Researcher: The target is a prophage protein from Gammaproteobacteria, possibly just one domain of it. The binder is a nanobody, numbered sequentially along its chain.

Target: MISTLKFNELEKRVVALELALTSMQRKGSVPEGMALLTTLATEMGLSTCKAEELARNCGVMIVRHGNGHAVHEAKFREAALIIIKGAKRKYGSKYWYHPLIGKFTMSVRPQL

Starting binder: EVQLVESGGGLVQAGGSLRLSCVASGITIDSSLLAWYRQPPGNERDWVATIFLDSTNYADSVKGRFTVSRDNAKNTLYLQMNSLEPEDTATYYCWDLSNNIWGQGTLVTVSS

Which site are we considering?

Modeller: The target's helical residues Arg56 to Cys58, Lys75, Glu78, Ala79, Ile82 and Ile83, with strand residue His98 and loop residues Gly59, Val60, Pro99 and Leu100. All structures and binding outcomes here are computed, not measured.

Researcher: Assume Phe52→Ile is introduced in the binder's CDR2. Is binding predicted to drop?

Modeller: Yes, it is predicted to drop. Neither version docks convincingly, so contacts cannot explain why. The starting design remains the running best.

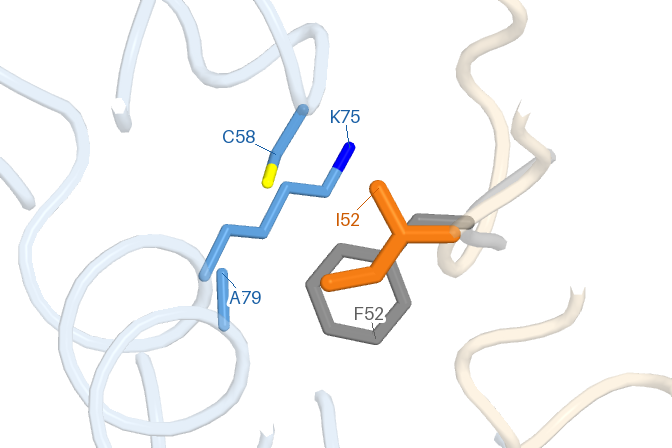
Phe52→Ile near target Cys58, Lys75 and Ala79, with the old binder overlaid on the new pose (old side chain gray, new orange, target residues blue). The close-ups each come from a single predicted structure, whose polar contacts are dashed; a bond that most other predictions lack is treated as absent in the text.

Researcher: Does Leu53→Tyr, next door, weaken or strengthen the association?

Modeller: It greatly strengthens the predicted association and becomes the running best. A credible pose emerges, with Tyr53 lying against target Lys75 and Glu78 and hydrogen-bonding to the glutamate. Tyrosine probably suits these charged residues because it offers both a ring for their carbon chains and a hydroxyl, which leucine lacks.

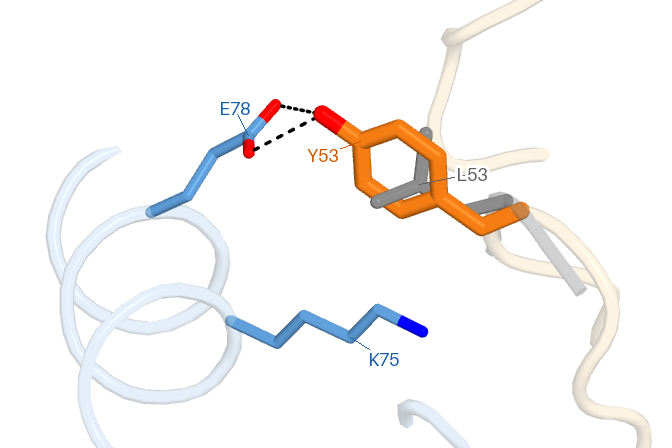
Leu53→Tyr with target Lys75 and Glu78.

Researcher: Give a verdict on Thr50→Arg in CDR2: tighter, looser or the same?

Modeller: Looser, as modelled, so Thr50 stays. Both residues rest on target Asn57 and Cys58 and hydrogen-bond to the Asn57 backbone. Arginine adds a bond to the Cys58 backbone, but binder Trp47 loses target Leu100, and binder Phe52 loses target Val60 and Lys75. The long side chain seems to unseat its neighbours.

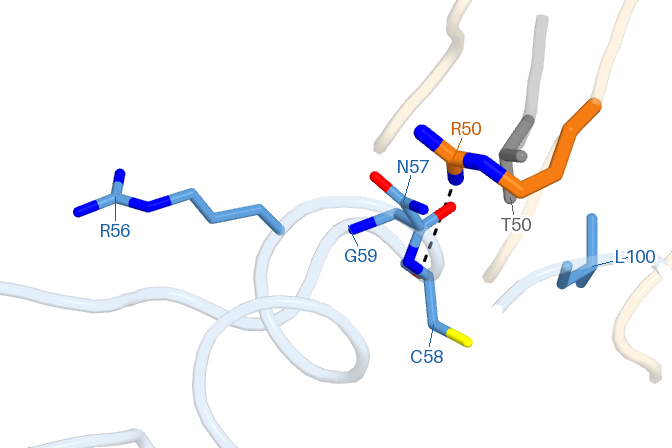
Thr50→Arg with target Arg56, Asn57, Cys58, Gly59 and Leu100.

Researcher: Is Asn57→Ser, in the binder's CDR2, a gain, a loss or neutral?

Modeller: A predicted gain, and we carry it forward. Serine preserves the hydrogen bond to the target's Arg56 backbone and also nestles against the target's own Asn57. A shorter polar side chain may allow a closer approach.

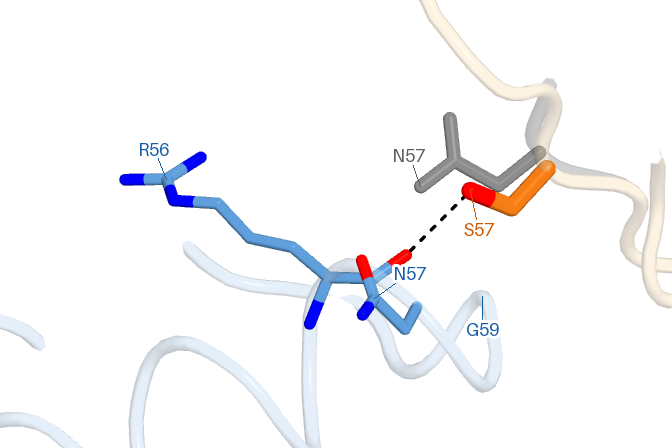
Binder Asn57→Ser with target Arg56, Asn57 and Gly59.

Researcher: Would Phe52→Leu + Ser57→Gln + Ser98→Asp be worth keeping?

Modeller: No, predicted binding declines sharply, and no reliable pose remains. In the running best, Phe52 covers target Val60, Lys75, Glu78 and Ala79, Ser57 bonds to the target backbone, and CDR3's Ser98 grazes target Ile82. Losing the ring, lengthening residue 57 or placing a charge beside isoleucine could each be responsible.

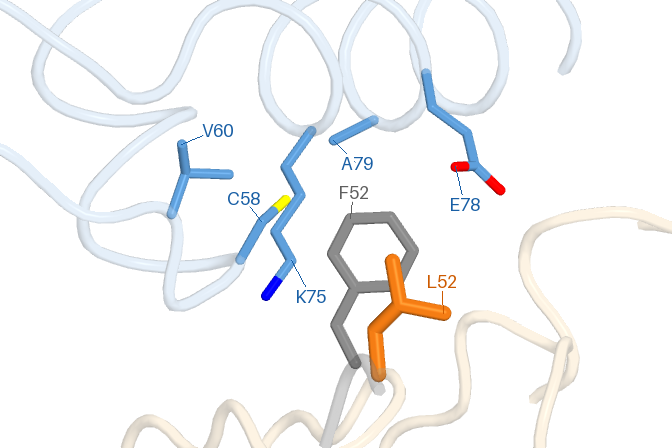
Phe52→Leu overlaid on the earlier pose, with target Cys58, Val60, Lys75, Glu78 and Ala79.

Researcher: What is the expected outcome of Ser31→Gly + Phe52→Ile + Ser57→Ala?

Modeller: Probably much weaker binding, with no dependable pose, so we keep none of them. CDR1's Ser31 only brushes target Glu78, whereas the other edits remove a well-packed ring and the Ser57 hydroxyl. Those look the likelier causes, though this trial cannot separate them.

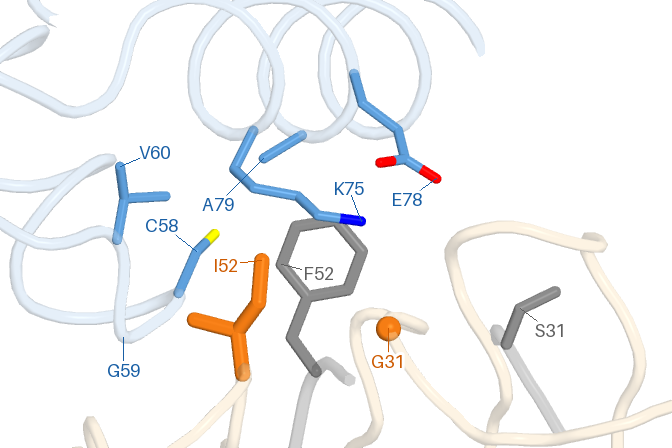
Phe52→Ile and Ser31→Gly with target Cys58, Gly59, Val60, Lys75, Glu78 and Ala79.

Researcher: Suppose we make Leu97→Val in CDR3. Is binding predicted to drop?

Modeller: No, it is predicted to stay level, and the running best stands. Leucine skims target Ile82, Ile83, His98 and Leu100, while valine sits more firmly on Ile82 and Leu100. Binder Tyr37 gains packing on target Leu100, but binder Ser57 loses target Asn57, so the changes may cancel.

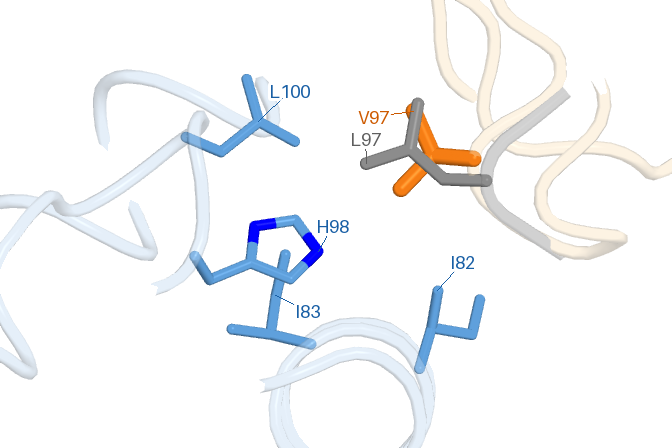
Leu97→Val with target Ile82, Ile83, His98 and Leu100.

Researcher: Does Leu33→Tyr + Thr56→Lys + Trp95→Gln weaken or strengthen the association?

Modeller: It weakens it greatly in the prediction and is set aside. In CDR1, Tyr33 keeps leucine's contact with target Ile82 but loses Cys58. Lys56 gives up threonine's light touch on target Gly59. In CDR3, Trp95 lay on target His98 and Pro99, while glutamine scarcely reaches His98. Binder Ser57 and Trp102 pick up contacts, but Tyr37 loses its bond to the target's Leu100 backbone and Phe52 loses target Val60 and Ala79. The lost nonpolar packing probably outweighs the additions.

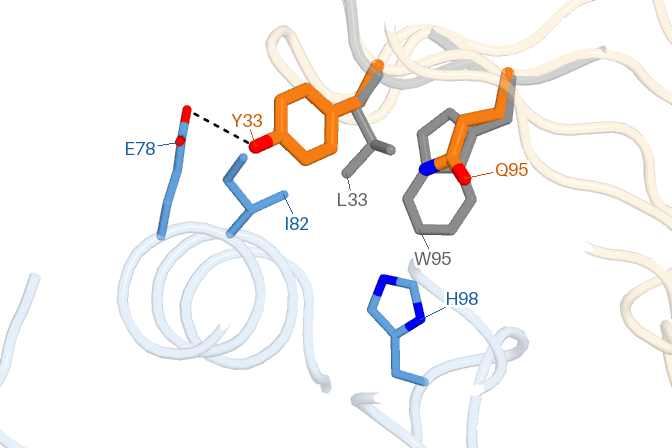
Leu33→Tyr and Trp95→Gln with target Glu78, Ile82 and His98, the old binder overlaid on the new pose.

Researcher: Your verdict on Ser31→Gly + Ser32→Lys + Ser55→Gly: tighter, looser or the same?

Modeller: Tighter, by prediction, and all three join the running best. Residue 31 still brushes target Glu78, and residue 32 has no lasting contact either way. CDR2's Gly55 gives up serine's packing and backbone hydrogen bond at target Gly59, while binder Thr50 gains packing on target Asn57. Glycine may let the loop settle, but the contacts don't really explain the improvement.

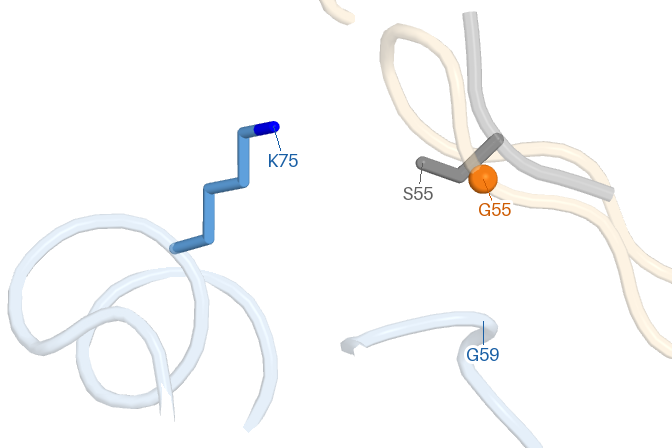
Ser55→Gly with target Gly59 and Lys75.

Researcher: Label Ile29→Leu + Leu97→Val + Ser98→Thr as gain, loss or neutral.

Modeller: A computed gain, giving a new running best. Residue 29, in CDR1, stays off the target. Val97 and binder Tyr37 now rest on target Leu100, and Thr98 presses on target Ile82, which serine only grazed. Threonine's extra methyl plausibly helps. Val97 alone was neutral earlier, but no single edit can be credited here.

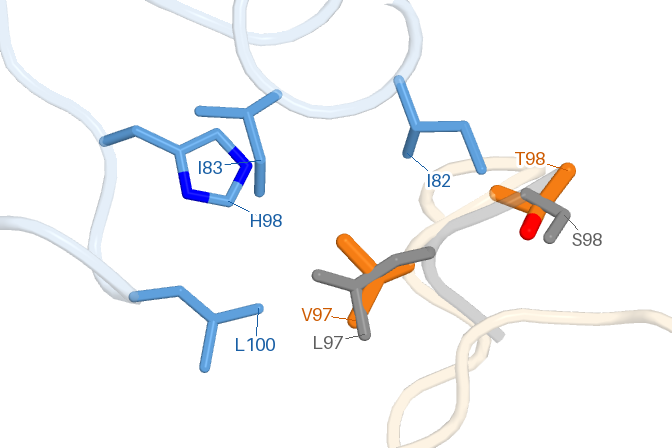
Leu97→Val and Ser98→Thr with target Ile82, Ile83, His98 and Leu100.

Researcher: If Leu33→Trp were adopted, would it be worth keeping?

Modeller: No, modelled binding falls steeply. Tryptophan extends leucine's contacts with target Cys58 and Ile82 to Leu54, Ala79, Ile83 and Leu100, and binder Phe52 gains target Cys58. However, binder Trp47 and Thr50 both lose packing on target Asn57, and Trp47 loses Leu100 too. The bulky ring may wedge the surfaces apart, so touching more residues need not mean a better fit.

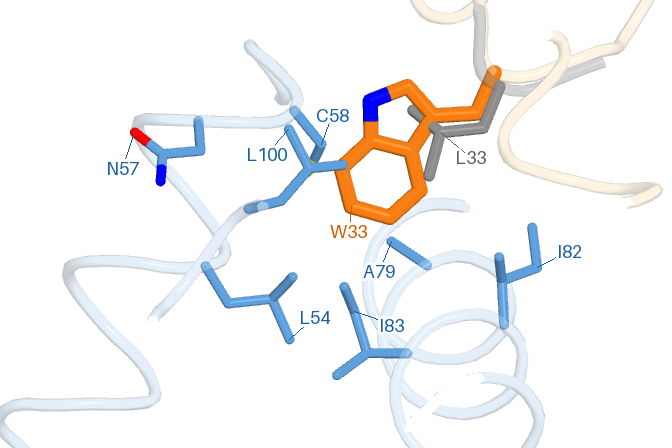
Leu33→Trp with target Leu54, Asn57, Cys58, Ala79, Ile82, Ile83 and Leu100.

Researcher: What should we expect from Ser57→Gln by itself?

Modeller: Probably far poorer binding, so serine stays. The binder adopts a different pose, with glutamine bonding to the target's Asn57 backbone instead of Arg56 and leaning on target Leu100. Since serine also outdid asparagine, this spot appears to have little room.

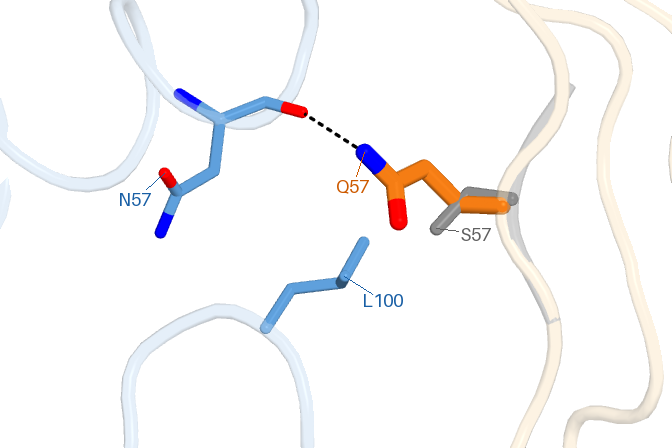
Ser57→Gln with target Asn57 and Leu100, the old binder overlaid on the new pose.

Researcher: Assume Leu33→Lys + Phe52→Ile + Thr98→Arg. Is binding predicted to drop?

Modeller: Yes, it is predicted to drop heavily, leaving no trustworthy pose and the running best unchanged. Leu33 and Thr98 both packed against target Ile82, an unpromising partner for charged side chains, and the Phe52 ring is gone too. Any of these could contribute.

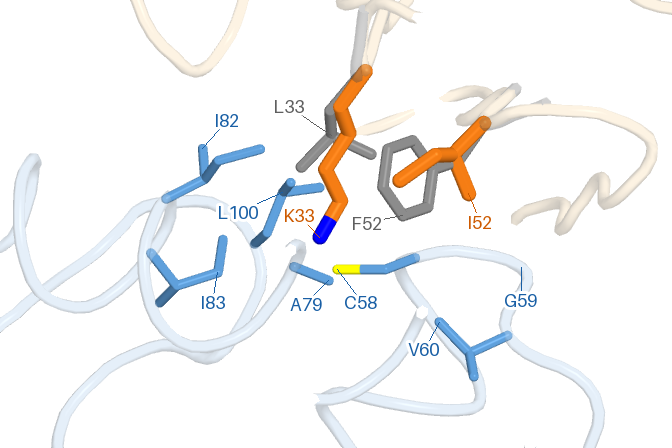
Phe52→Ile and Leu33→Lys overlaid on the earlier pose, with target Cys58, Gly59, Val60, Ala79, Ile82, Ile83 and Leu100.

Researcher: Does Thr50→Ala + Tyr53→Asn + Thr56→Phe strengthen or weaken the association?

Modeller: It weakens the computed association severely, and is discarded. Docking becomes uncertain. The edits remove the threonine that fits target Asn57 and Cys58 and the tyrosine that engages target Lys75 and Glu78, while adding bulk near target Gly59. Given its earlier effect, losing Tyr53 is a reasonable suspect.

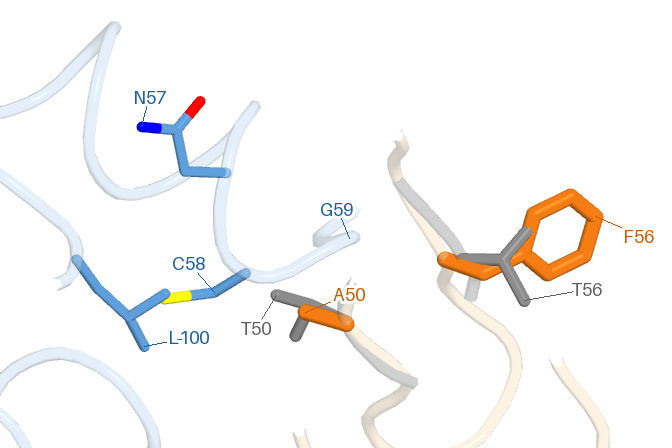
Thr50→Ala and Thr56→Phe overlaid on the earlier pose, with target Asn57, Cys58, Gly59 and Leu100.

Researcher: And Leu33→Tyr alone: tighter, looser or the same?

Modeller: Much looser in the model, with no convincing pose, so Leu33 stays. Taken with the tryptophan result, this suggests that the space against target Cys58 and Ile82 fits leucine but not a large aromatic ring.

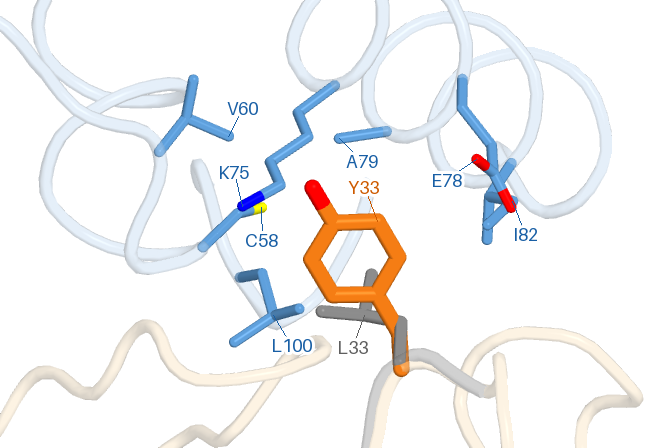
Leu33→Tyr overlaid on the earlier pose, with target Cys58, Val60, Lys75, Glu78, Ala79, Ile82 and Leu100.

Researcher: Is Gly31→Lys + Asp54→Glu + Thr98→Ile a gain, a loss or neutral?

Modeller: Neutral, as predicted, and not carried forward. Lys31 loses the faint contact with target Glu78. CDR2's Glu54 preserves aspartate's salt bridge to target Lys75, and Ile98 rests on target Ile82 as threonine did, now joined by binder Val97. Retaining the charge pair and the packing probably explains the tolerance.

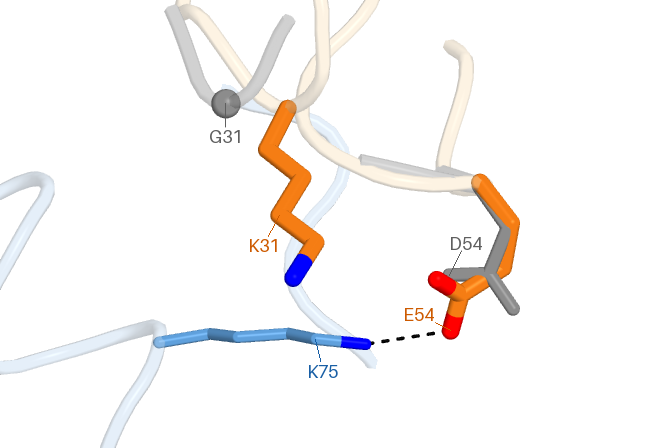
Asp54→Glu and Gly31→Lys with target Lys75.

Researcher: Would Thr56→Val be worth adopting?

Modeller: Not especially; predicted binding barely changes, and Thr56 stays. These similarly shaped residues both only skim target Gly59, so the hydroxyl seems to matter little.

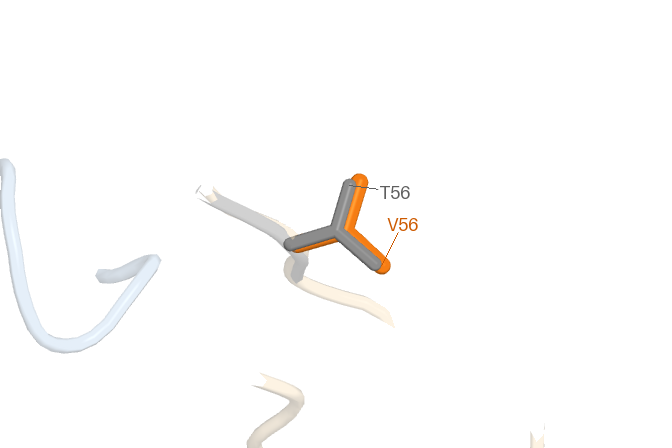
Thr56→Val, with no target residue close enough to be drawn.

Researcher: What is the expected outcome of Thr50→Ser + Phe52→Trp + Ser57→Asn?

Modeller: Probably greatly diminished binding, so these are dropped. Ser50 keeps the bond to the target's Asn57 backbone but loses threonine's packing. Trp52 trades target Val60 for Ile82, and binder Asn57 retains serine's contacts while adding packing on target Arg56. Meanwhile, binder Tyr53 loses both target Lys75 and Glu78. The larger neighbouring ring may displace it, although that edit is not isolated.

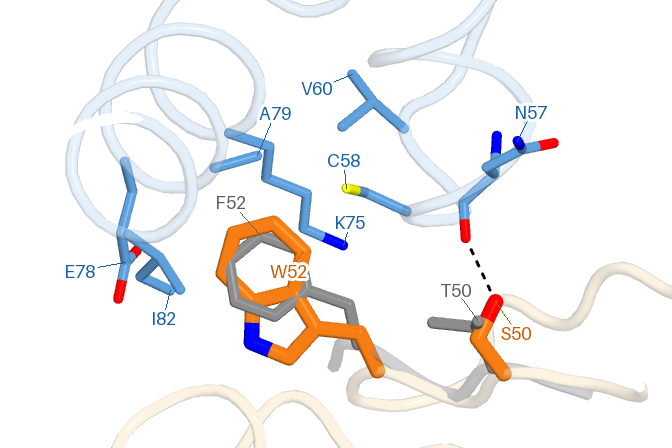
Phe52→Trp and Thr50→Ser with target Asn57, Cys58, Val60, Lys75, Glu78, Ala79 and Ile82.

Researcher: Which design is best overall?

Modeller: The one carrying Ile29→Leu + Ser31→Gly + Ser32→Lys + Leu53→Tyr + Ser55→Gly + Asn57→Ser + Leu97→Val + Ser98→Thr. It is predicted to bind far better than the start, with a confidently modelled interface.

Its sequence: EVQLVESGGGLVQAGGSLRLSCVASGITLDGKLLAWYRQPPGNERDWVATIFYDGTSYADSVKGRFTVSRDNAKNTLYLQMNSLEPEDTATYYCWDVTNNIWGQGTLVTVSS

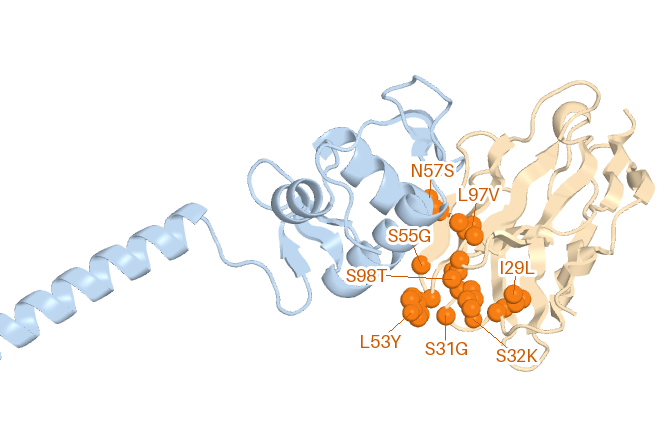
The final complex, with the target pale blue, the binder pale orange and side chains that differ from the start as orange spheres.

Researcher: What does this target want from a binder?

Modeller: The predictions favor a closely fitted CDR2. Tyr53 supplies a ring and a hydrogen bond at target Lys75 and Glu78, an acidic residue at binder position 54 pairs with that lysine, and Phe52 spans target Val60, Lys75, Glu78 and Ala79. Small polar residues, Thr50 and Ser57, bond to the target backbone at Asn57 and Arg56.

On the nonpolar patch, they favor modest side chains: binder Leu33 against target Cys58 and Ile82, Val97 against Leu100, and threonine or isoleucine at position 98 against Ile82. The binder's framework Tyr37 and Trp47, with CDR3's Trp95, add aromatic packing along target His98 to Leu100.

They argue against large rings at binder position 33, long side chains at 50 and 57, and probably replacing Phe52. Above all, they disfavor new contacts that come at the expense of well-seated neighbours.